Reading a nanobody interface against RelE, one mutation at a time

The target is the addiction module toxin RelE from Bacteria, and the binder is a nanobody.

Target sequence: MKPAIFHPAARETIRAFPTAVKRDLGKAILDLQKGHHLGMPLSRPMPEVAVGVEELRIRDEAGIYRTFYFKKSKRGILIPHACVKKTQKTPKHEVALARKRLKEMWDEEQQTHDRA
Starting nanobody sequence: QVQLVESGGGSVQAGGSLRLSCAASGSTSSIKVMGWFRQAPGKEREGVAALFTGDGDTYYANSVKGRFTVSLDNAKNTVYLQMNSLKPEDTALYYCAASNLRYISLKPSGYYQYWGQGTQVTVSA

Predicted starting complex, target first:
């Protein structure tokens, strides 16, 4: 079972999600760690962030809770960014943050791997 | 503690229309997603359409997009499937399903806690 690795900012955002949303998100992440393919509409490809990145979409009255992930890392499931917005389309600002934070995690993996 | 009862199945010619209904009863306040699955003889059950009960937002399988419409009457706790431009390949046993999860999946196993008994739809050439 692959580990789930959170960018610190994504972890903080997810901690603030409602308990019921975190429970449902936890089920989805666990399925990813087990190697399951989730597919649309739960998991949406997000190539504008990077090839192989997808977005989990969990919904309640406050909006769509979005969690970006990349499962092709040697270290496991990378989770660079999360947000909640009412719009159906992911705002460009959130795409840019996801891209930046994923790069930070990739750079961090490279440094850890090279020095190990 | 949720019961789902489908109705409206039947036989129609290709190009015809049918409307399925699914009435939910019991502890329905916990239901976040309702939808429709179908199973043709010798095939696996597949997702057709689903919606979020809170805001009515929908998702459709590619094979039915543009032909089928899922909708909800919250006052009656009833979900509908309007099926237009029916084709012989739409022939199947259609099941209503409901989920406590705050996301839609078109995969049946592990994502839907409540199921109806099914209603037969037969489309002849």
């Amino acid at each position: 079972m692959k580990p789930a690795i959170f960018h610190p900012a994504a972890r903080e955002t997810i901690r603030a999600f409602p308990t019921a949303v975190k429970r449902d998100l936890g089920k989805a992440i666990l399925d990813l760690q087990k190697g399951h393919h989730l597919g649309m509409p739960l998991s949406r490809p997000m190539p504008e962030v990077a090839v192989g990145v997808e977005e989990l979409r969990i919904r309640d009255e406050a909006g769509i809770y979005r969690t970006f992930y990349f499962k092709k890392s040697k270290r496991g499931i990378l989770i660079p960014h999360a947000c909640v917005k009412k719009t159906q389309k992911t705002p460009k600002h959130e795409v840019a943050l996801a891209r930046k934070r994923l790069k930070e995690m990739w750079d961090e993996e490279q440094q850890t791997h090279d020095r190990a | 503690q949720v019961q789902l009862v489908e109705s409206g199945g039947g036989s129609v010619q290709a190009g015809g229309s049918l409307r399925l209904s699914c009435a939910a009863s019991g502890s329905t306040s916990s239901i976040k997603v309702m939808g429709w699955f179908r199973q043709a003889p010798g095939k696996e059950r597949e997702g057709v359409a689903a919606l979020f009960t809170g805001d009515g937002d929908t998702y459709y399988a590619n094979s039915v997009k543009g032909r089928f419409t899922v909708s909800l009457d919250n006052a009656k706790n009833t979900v509908y499937l309007q099926m237009n431009s029916l084709k012989p390949e739409d022939t199947a046993l259609y099941y209503c399903a409901a989920s406590n999860l705050r996301y839609i999946s078109l995969k049946p196993s592990g994502y839907y806690q409540y199921w109806g008994q099914g209603t037969q739809v037969t489309v002849s050439a």

Every structure and every effect described here comes from computation on modelled interfaces, not from experiment. Residues are numbered sequentially along each chain.

1. Problem: In the starting design, binder R102 sits in CDR3. Its side chain forms a salt bridge with target D24, on a helix, while its backbone hydrogen-bonds to D24 and to R59, on a strand. The first variant carries R102L, which swaps a long, positively charged side chain for a greasy one. What happens?

Solution: The mutation is predicted to be deleterious, so R102 stays. L102 keeps both backbone hydrogen bonds and packs against A20, V21, D24 and I58, but it has no charge to pair with D24. The likely reason is that this added packing does not repay the lost charge pairing.

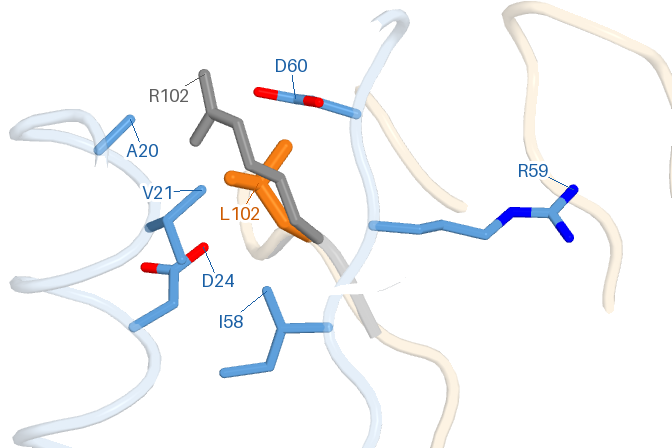
Close-up of R102L with target residues A20, V21, D24, I58, R59 and D60; the old side chain is gray, the new one orange and the target's residues blue. The close-ups each come from a single predicted structure, whose polar contacts are dashed; the text goes by what most predictions agree on, which may be fewer bonds.

2. Problem: Next door in CDR3, binder Y103 packs on target D24, L42 and I58, a patch that is largely nonpolar apart from D24. Y103M replaces an aromatic ring bearing a hydroxyl with a flexible, unbranched side chain. Does the patch prefer the ring?

Solution: It does not appear to: Y103M is predicted to be beneficial and is carried forward. M103 keeps all three contacts and adds A28, while L101 now also packs on D24 and Y111 on L42. A flexible, nonpolar side chain probably fits this mixed surface more closely.

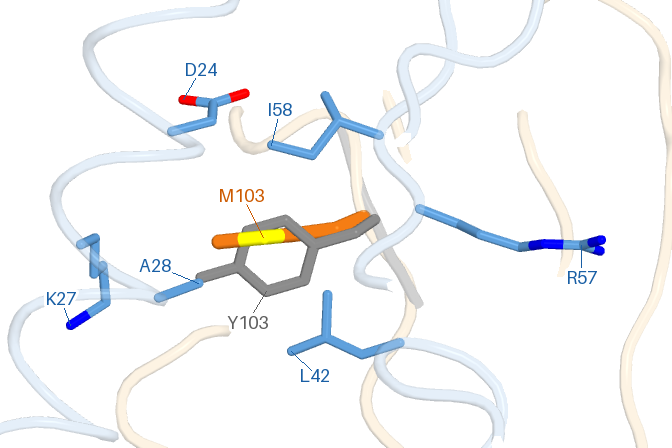
Close-up of Y103M with target residues D24, K27, A28, L42, R57 and I58.

3. Problem: Three mutations now arrive together on the best design so far: D57Q, R102N and I104W. D57, in CDR2, packs on target R59 and forms a salt bridge with it. R102 makes the contacts already described, and I104, in CDR3, packs on P41 and pairs backbone to backbone with L42. Can the interface absorb all three?

Solution: The variant is predicted to be strongly deleterious, and none of it is kept. The model no longer settles on a reliable binding arrangement, so there are no new contacts to interpret. Two charged side chains become neutral and a much bulkier one enters at 104, which may be too much at once, but the blame cannot be divided.

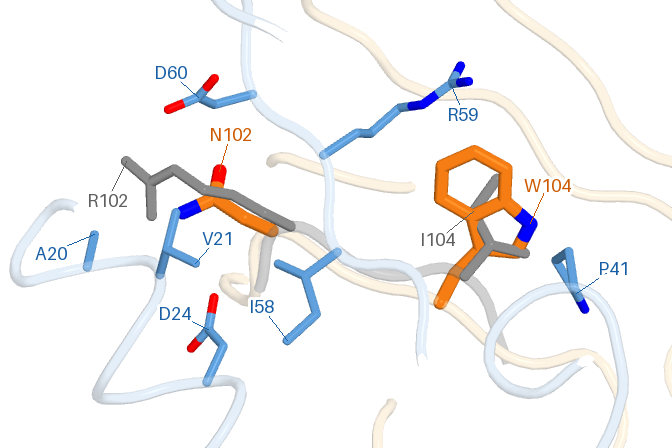
Close-up of R102N and I104W with target residues A20, V21, D24, P41, I58, R59 and D60.

4. Problem: Consider a different trio: Y59V, R102Q and I104W. Binder Y59, in CDR2, packs on target M40 and P41, in a loop. R102 still pairs with D24, and I104 still rests on P41. Glutamine is closer to arginine in length than asparagine is; does that help?

Solution: This variant, too, is predicted to be strongly deleterious, and the best design so far is unchanged. Again the modelled complex is not dependable enough to read contacts from. Glutamine is polar but uncharged, so it cannot restore the salt bridge; how much Y59V or I104W contributes remains unknown.

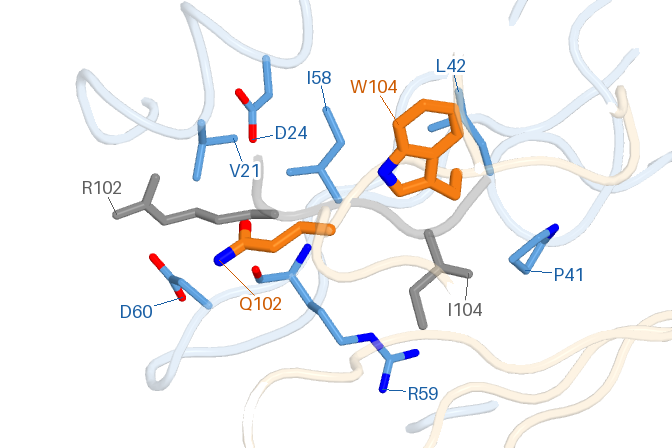
Close-up of R102Q and I104W with target residues V21, D24, P41, L42, I58, R59 and D60.

5. Problem: I104L is a much gentler change at the position facing target P41, since both side chains are nonpolar and similar in size. It comes with G110S, also in CDR3, where the glycine only grazes K27. How much should this pair matter?

Solution: Very little: the variant is predicted to be neutral, and I104 and G110 both stay. L104 holds P41 and the backbone pairing with L42, and also reaches R59. Elsewhere, R102 loses its salt bridge with D24 and M103 loses A28. These gains and losses may roughly cancel.

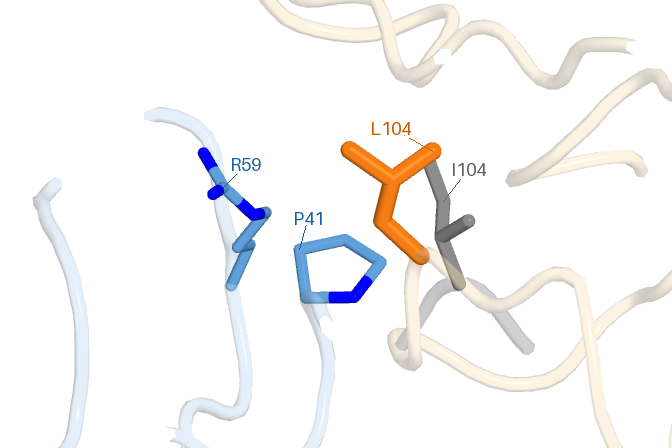
Close-up of I104L with target residues P41 and R59.

6. Problem: The next variant joins I104P to Y111R. Binder Y111, in CDR3, packs on target K27, D31 and L42 and hydrogen-bonds to D31. Proline removes the backbone NH at 104, and arginine brings positive charge to 111. Is D31 enough to welcome that charge?

Solution: Apparently not in this pairing, which is predicted to be strongly deleterious and is dropped. No trustworthy pose remains. One plausible factor is that arginine places a positive charge near K27, but proline at 104 could equally be responsible.

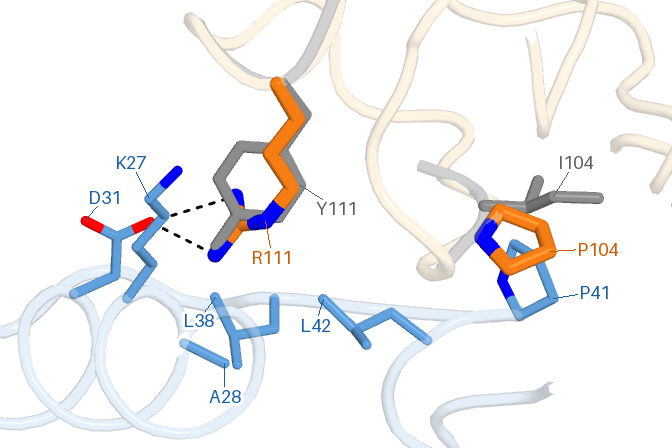
Close-up of Y111R and I104P with target residues K27, A28, D31, L38, P41 and L42.

7. Problem: Now both tyrosines change, through Y59L and Y111N. The first packs on target M40 and P41; the second covers K27, D31 and L42 and hydrogen-bonds to D31. Leucine keeps nonpolar character at 59, and asparagine keeps polarity at 111. Is that sufficient?

Solution: The combination is predicted to be strongly deleterious, so both tyrosines remain. The model offers no reliable contacts for the new residues. Asparagine is small and lacks an aromatic ring, so it probably cannot cover the same surface as Y111, though the share owed to Y59L cannot be separated.

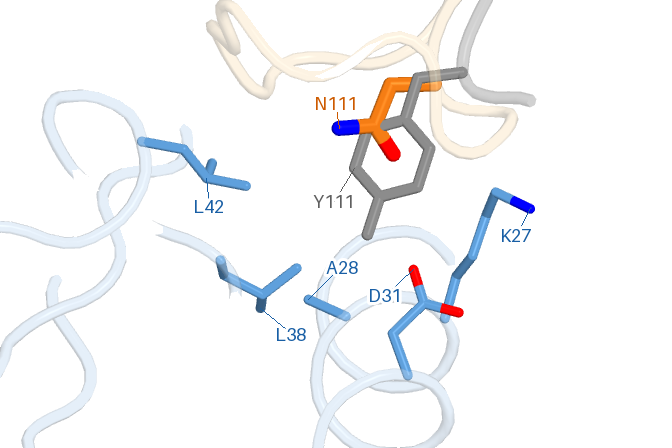
Close-up of Y111N with target residues K27, A28, D31, L38 and L42.

8. Problem: R102Y tests an aromatic side chain opposite target D24, alongside G110D, which puts a negative charge where glycine grazes K27. Could a large ring replace arginine's charge, and could D110 find a partner in K27?

Solution: The variant is predicted to be strongly deleterious, and neither mutation is retained. Y102 packs on A20, D24, R59 and D60 and keeps both backbone hydrogen bonds, but the salt bridge is gone; D110 still only grazes K27. Lost charge pairing may contribute, yet the contacts alone do not explain so large a drop.

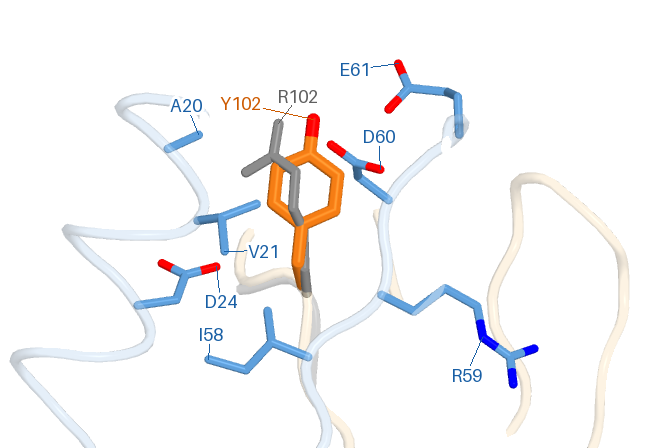
Close-up of R102Y with target residues A20, V21, D24, I58, R59, D60 and E61.

9. Problem: D57L removes the CDR2 side chain that forms a salt bridge with target R59. With it comes P108M, in CDR3, where proline has no steady contact with the target. Does a possible new contact at 108 matter more than a charge pair at 57?

Solution: Together the mutations are predicted to be beneficial, and both are carried forward. L57 still packs on R59 without the salt bridge, M108 packs on D31, H36 and L38, and M103 gains K27. The new surface covered by the longer M108 side chain probably helps, although neither mutation is tested alone.

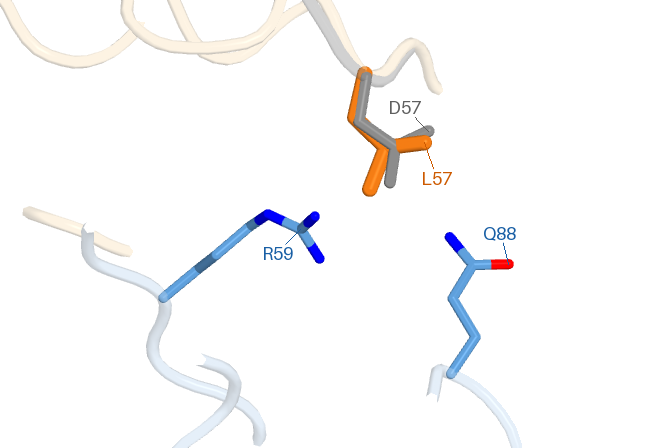
Close-up of D57L with target residues R59 and Q88.

10. Problem: Binder K107, in CDR3, lightly touches the target loop at H37, L38 and G39. K107R keeps the positive charge but offers a larger head group with more hydrogen-bonding capacity. Is there something here for it to hold?

Solution: There is, but the mutation is predicted to be neutral, so K107 stays. R107's side chain hydrogen-bonds to the backbone of H37 and packs on that residue. Because the charge is unchanged and lysine already sits nearby, the extra contact may add little overall.

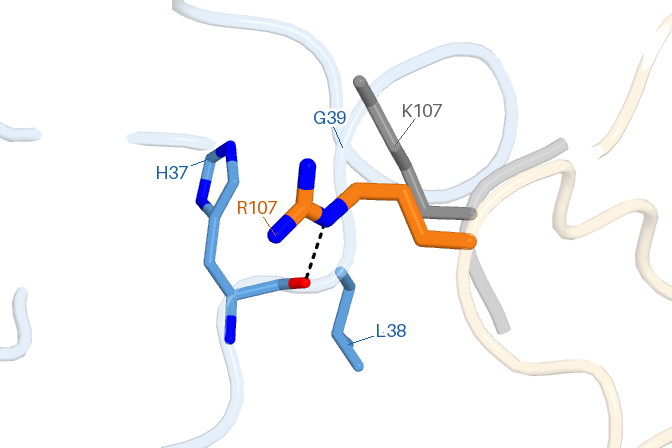
Close-up of K107R with target residues H37, L38 and G39.

11. Problem: D55, in CDR2, forms a salt bridge with target R59. D55A cuts the side chain back to a methyl group, removing that charge. How heavily does the interface lean on it?

Solution: Not heavily, it seems: D55A is predicted to be neutral, and D55 is kept. A55 only brushes R59, and R102 also loses its salt bridge with D24. R59 still has other binder neighbors, which may soften the loss, but the contacts do not fully account for the lack of effect.

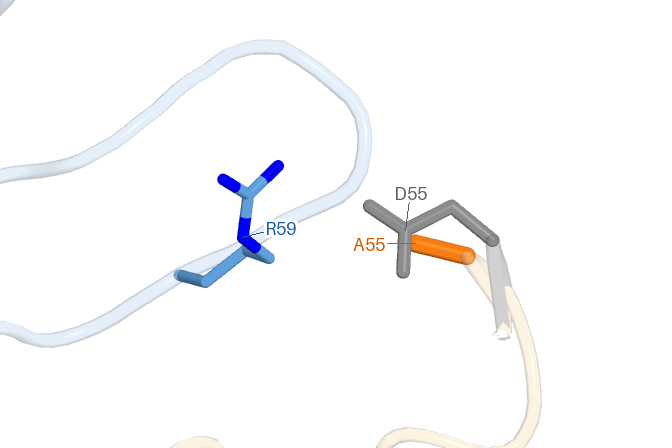
Close-up of D55A with target residue R59.

12. Problem: L57D restores the original aspartate opposite target R59, while Y111R again replaces the tyrosine that packs on K27, D31 and L42. Can a returning negative charge at 57 offset a positive one at 111?

Solution: No; the pair is predicted to be strongly deleterious and is rejected. The modelled complex again loses a dependable pose. Aspartate at 57 was tolerated in earlier designs, so Y111R is the likelier source of trouble, perhaps because its charge lies near K27, but this variant cannot prove it.

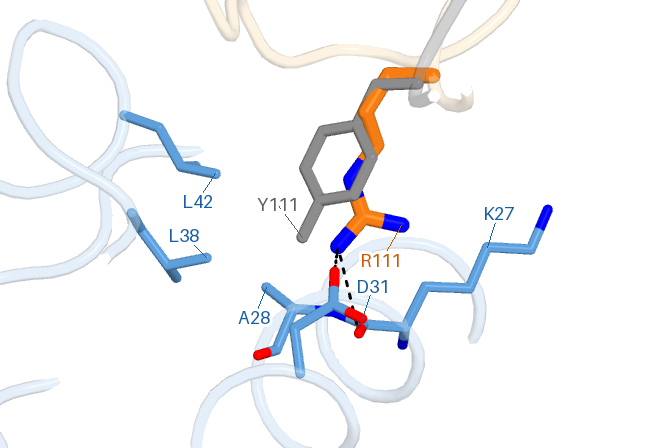
Close-up of Y111R with target residues K27, A28, D31, L38 and L42.

13. Problem: Binder L101, in CDR3, packs on target D24 and K27. L101F exchanges a branched nonpolar side chain for a larger aromatic one. Does the helix reward the extra size?

Solution: The mutation is predicted to be neutral, leaving L101 in place. F101 packs on the same two residues. L106 gains P41 while M103 loses A28, so the small rearrangements may balance out.

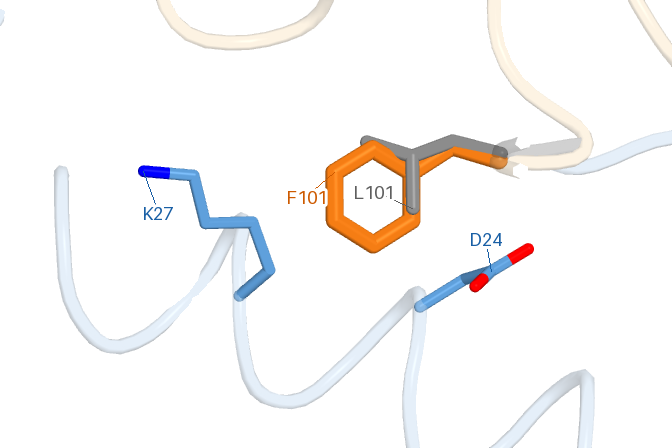
Close-up of L101F with target residues D24 and K27.

14. Problem: Three mutations come together: V33I in CDR1, L57E in CDR2 and G110S in CDR3. Only L57 has a steady target contact, packing on R59. What might a longer acidic side chain do there?

Solution: The variant is predicted to be beneficial, and all three mutations are carried forward. E57 packs on R59, and Y59 gains a hydrogen bond to R59, though R102 loses its salt bridge with D24. Negative charge near R59 is a reasonable explanation, but I33 and S110 touch nothing steadily and their shares are unknown.

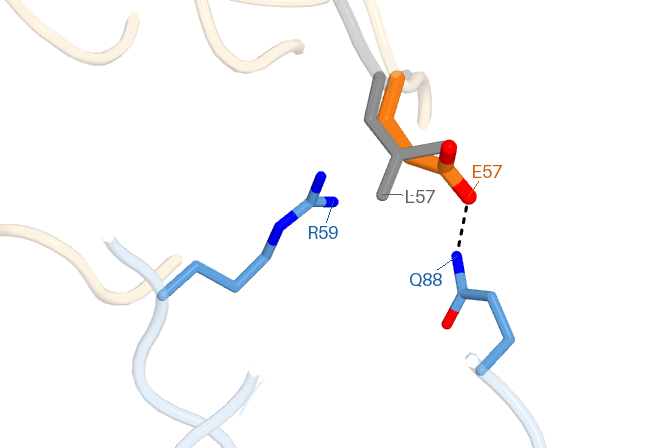
Close-up of L57E with target residues R59 and Q88.

15. Problem: F52H and E57D both alter CDR2 where it meets target R59. F52 and E57 each pack on that arginine. Histidine is smaller and more polar than phenylalanine, and aspartate is one carbon shorter than glutamate. Is the shorter acid just as good?

Solution: The pair is predicted to be deleterious, so F52 and E57 stay. H52 and D57 still pack on R59, and D57 even forms a salt bridge with it. But CDR3 loses contacts: S105 gives up L38 and L42, and L106 its backbone pairing with M40. Those losses may outweigh the local gain.

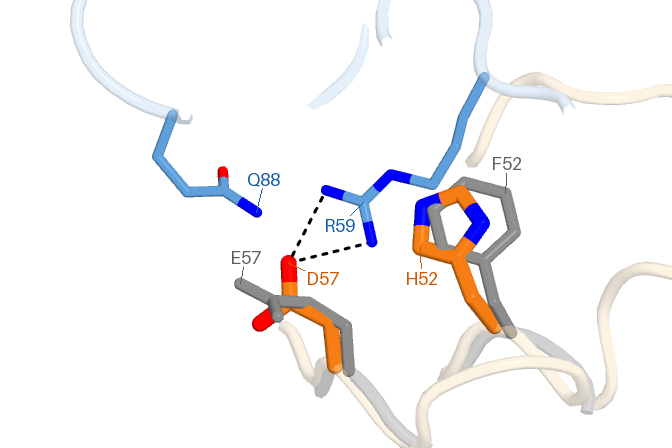
Close-up of E57D and F52H with target residues R59 and Q88.

16. Problem: M103E puts a negative charge where methionine packs on target D24, K27, A28, L42 and I58. S105I replaces a side chain that hydrogen-bonds to the backbone of L38 and packs on L42. Can new charge and new bulk replace this network?

Solution: The variant is predicted to be deleterious, and neither mutation is kept. E103 forms a salt bridge with R59 and packs on P41, L42 and R57, but gives up D24, K27, A28 and I58. I105 packs on L38 and L42 without the hydrogen bond. Trading nonpolar cover for charge is probably costly here, though S105I may share the blame.

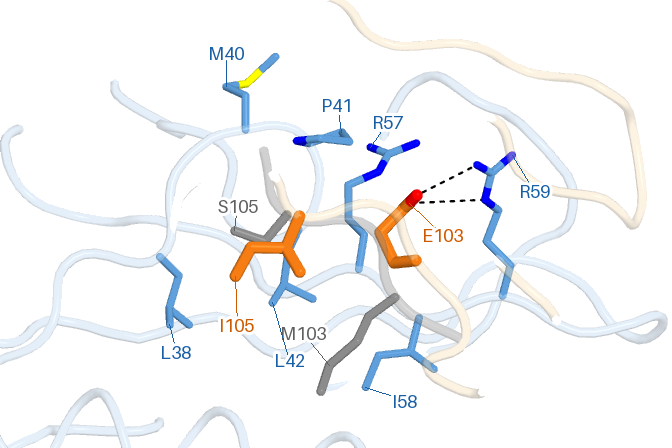
Close-up of M103E and S105I with target residues L38, M40, P41, L42, R57, I58 and R59.

The best design overall is the one reached with V33I, L57E and G110S, built on Y103M and P108M. Compared with the starting design, its combined changes are predicted to be strongly beneficial.

Final nanobody sequence: QVQLVESGGGSVQAGGSLRLSCAASGSTSSIKIMGWFRQAPGKEREGVAALFTGDGETYYANSVKGRFTVSLDNAKNTVYLQMNSLKPEDTALYYCAASNLRMISLKMSSYYQYWGQGTQVTVSA

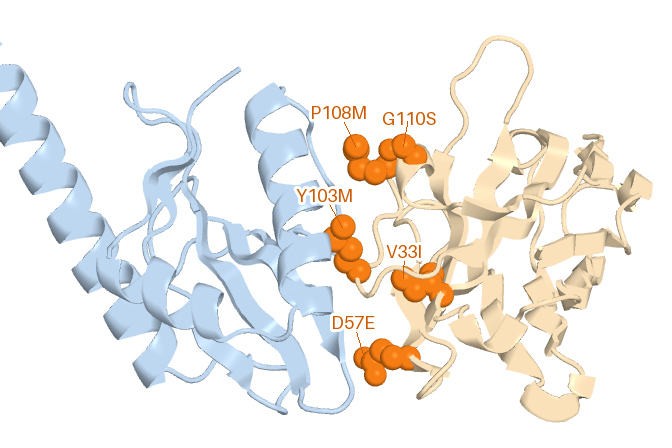
The whole final complex, with the target pale blue, the binder pale orange and the side chains that differ from the start shown as orange spheres.

What does this target want from a binder? The predictions favor a CDR3 that covers the helix around D24, K27 and D31 and the loop from H36 to L42, with CDR2 gathered around R59. At 103, a flexible nonpolar side chain is favored: methionine improves on tyrosine, while glutamate fares worse in a paired test. At 102, keep arginine; leucine alone is deleterious, and asparagine, glutamine and tyrosine all fail in combinations. Its salt bridge with D24 is absent from the final model, however, so that contact cannot be the whole story.

At 111, keep tyrosine, since every variant with arginine or asparagine there fails, always alongside another mutation. At 104, isoleucine or leucine looks suitable, while tryptophan and proline appear only in failed combinations. Tyrosine at 59 is also the cautious choice. Methionine at 108 and glutamate at 57 belong to improved designs, but their separate benefits are untested. Positions 55, 101 and 107 tolerate the single changes tried. Above all, the predictions warn against judging a mutation by one new salt bridge if the surrounding contacts are lost.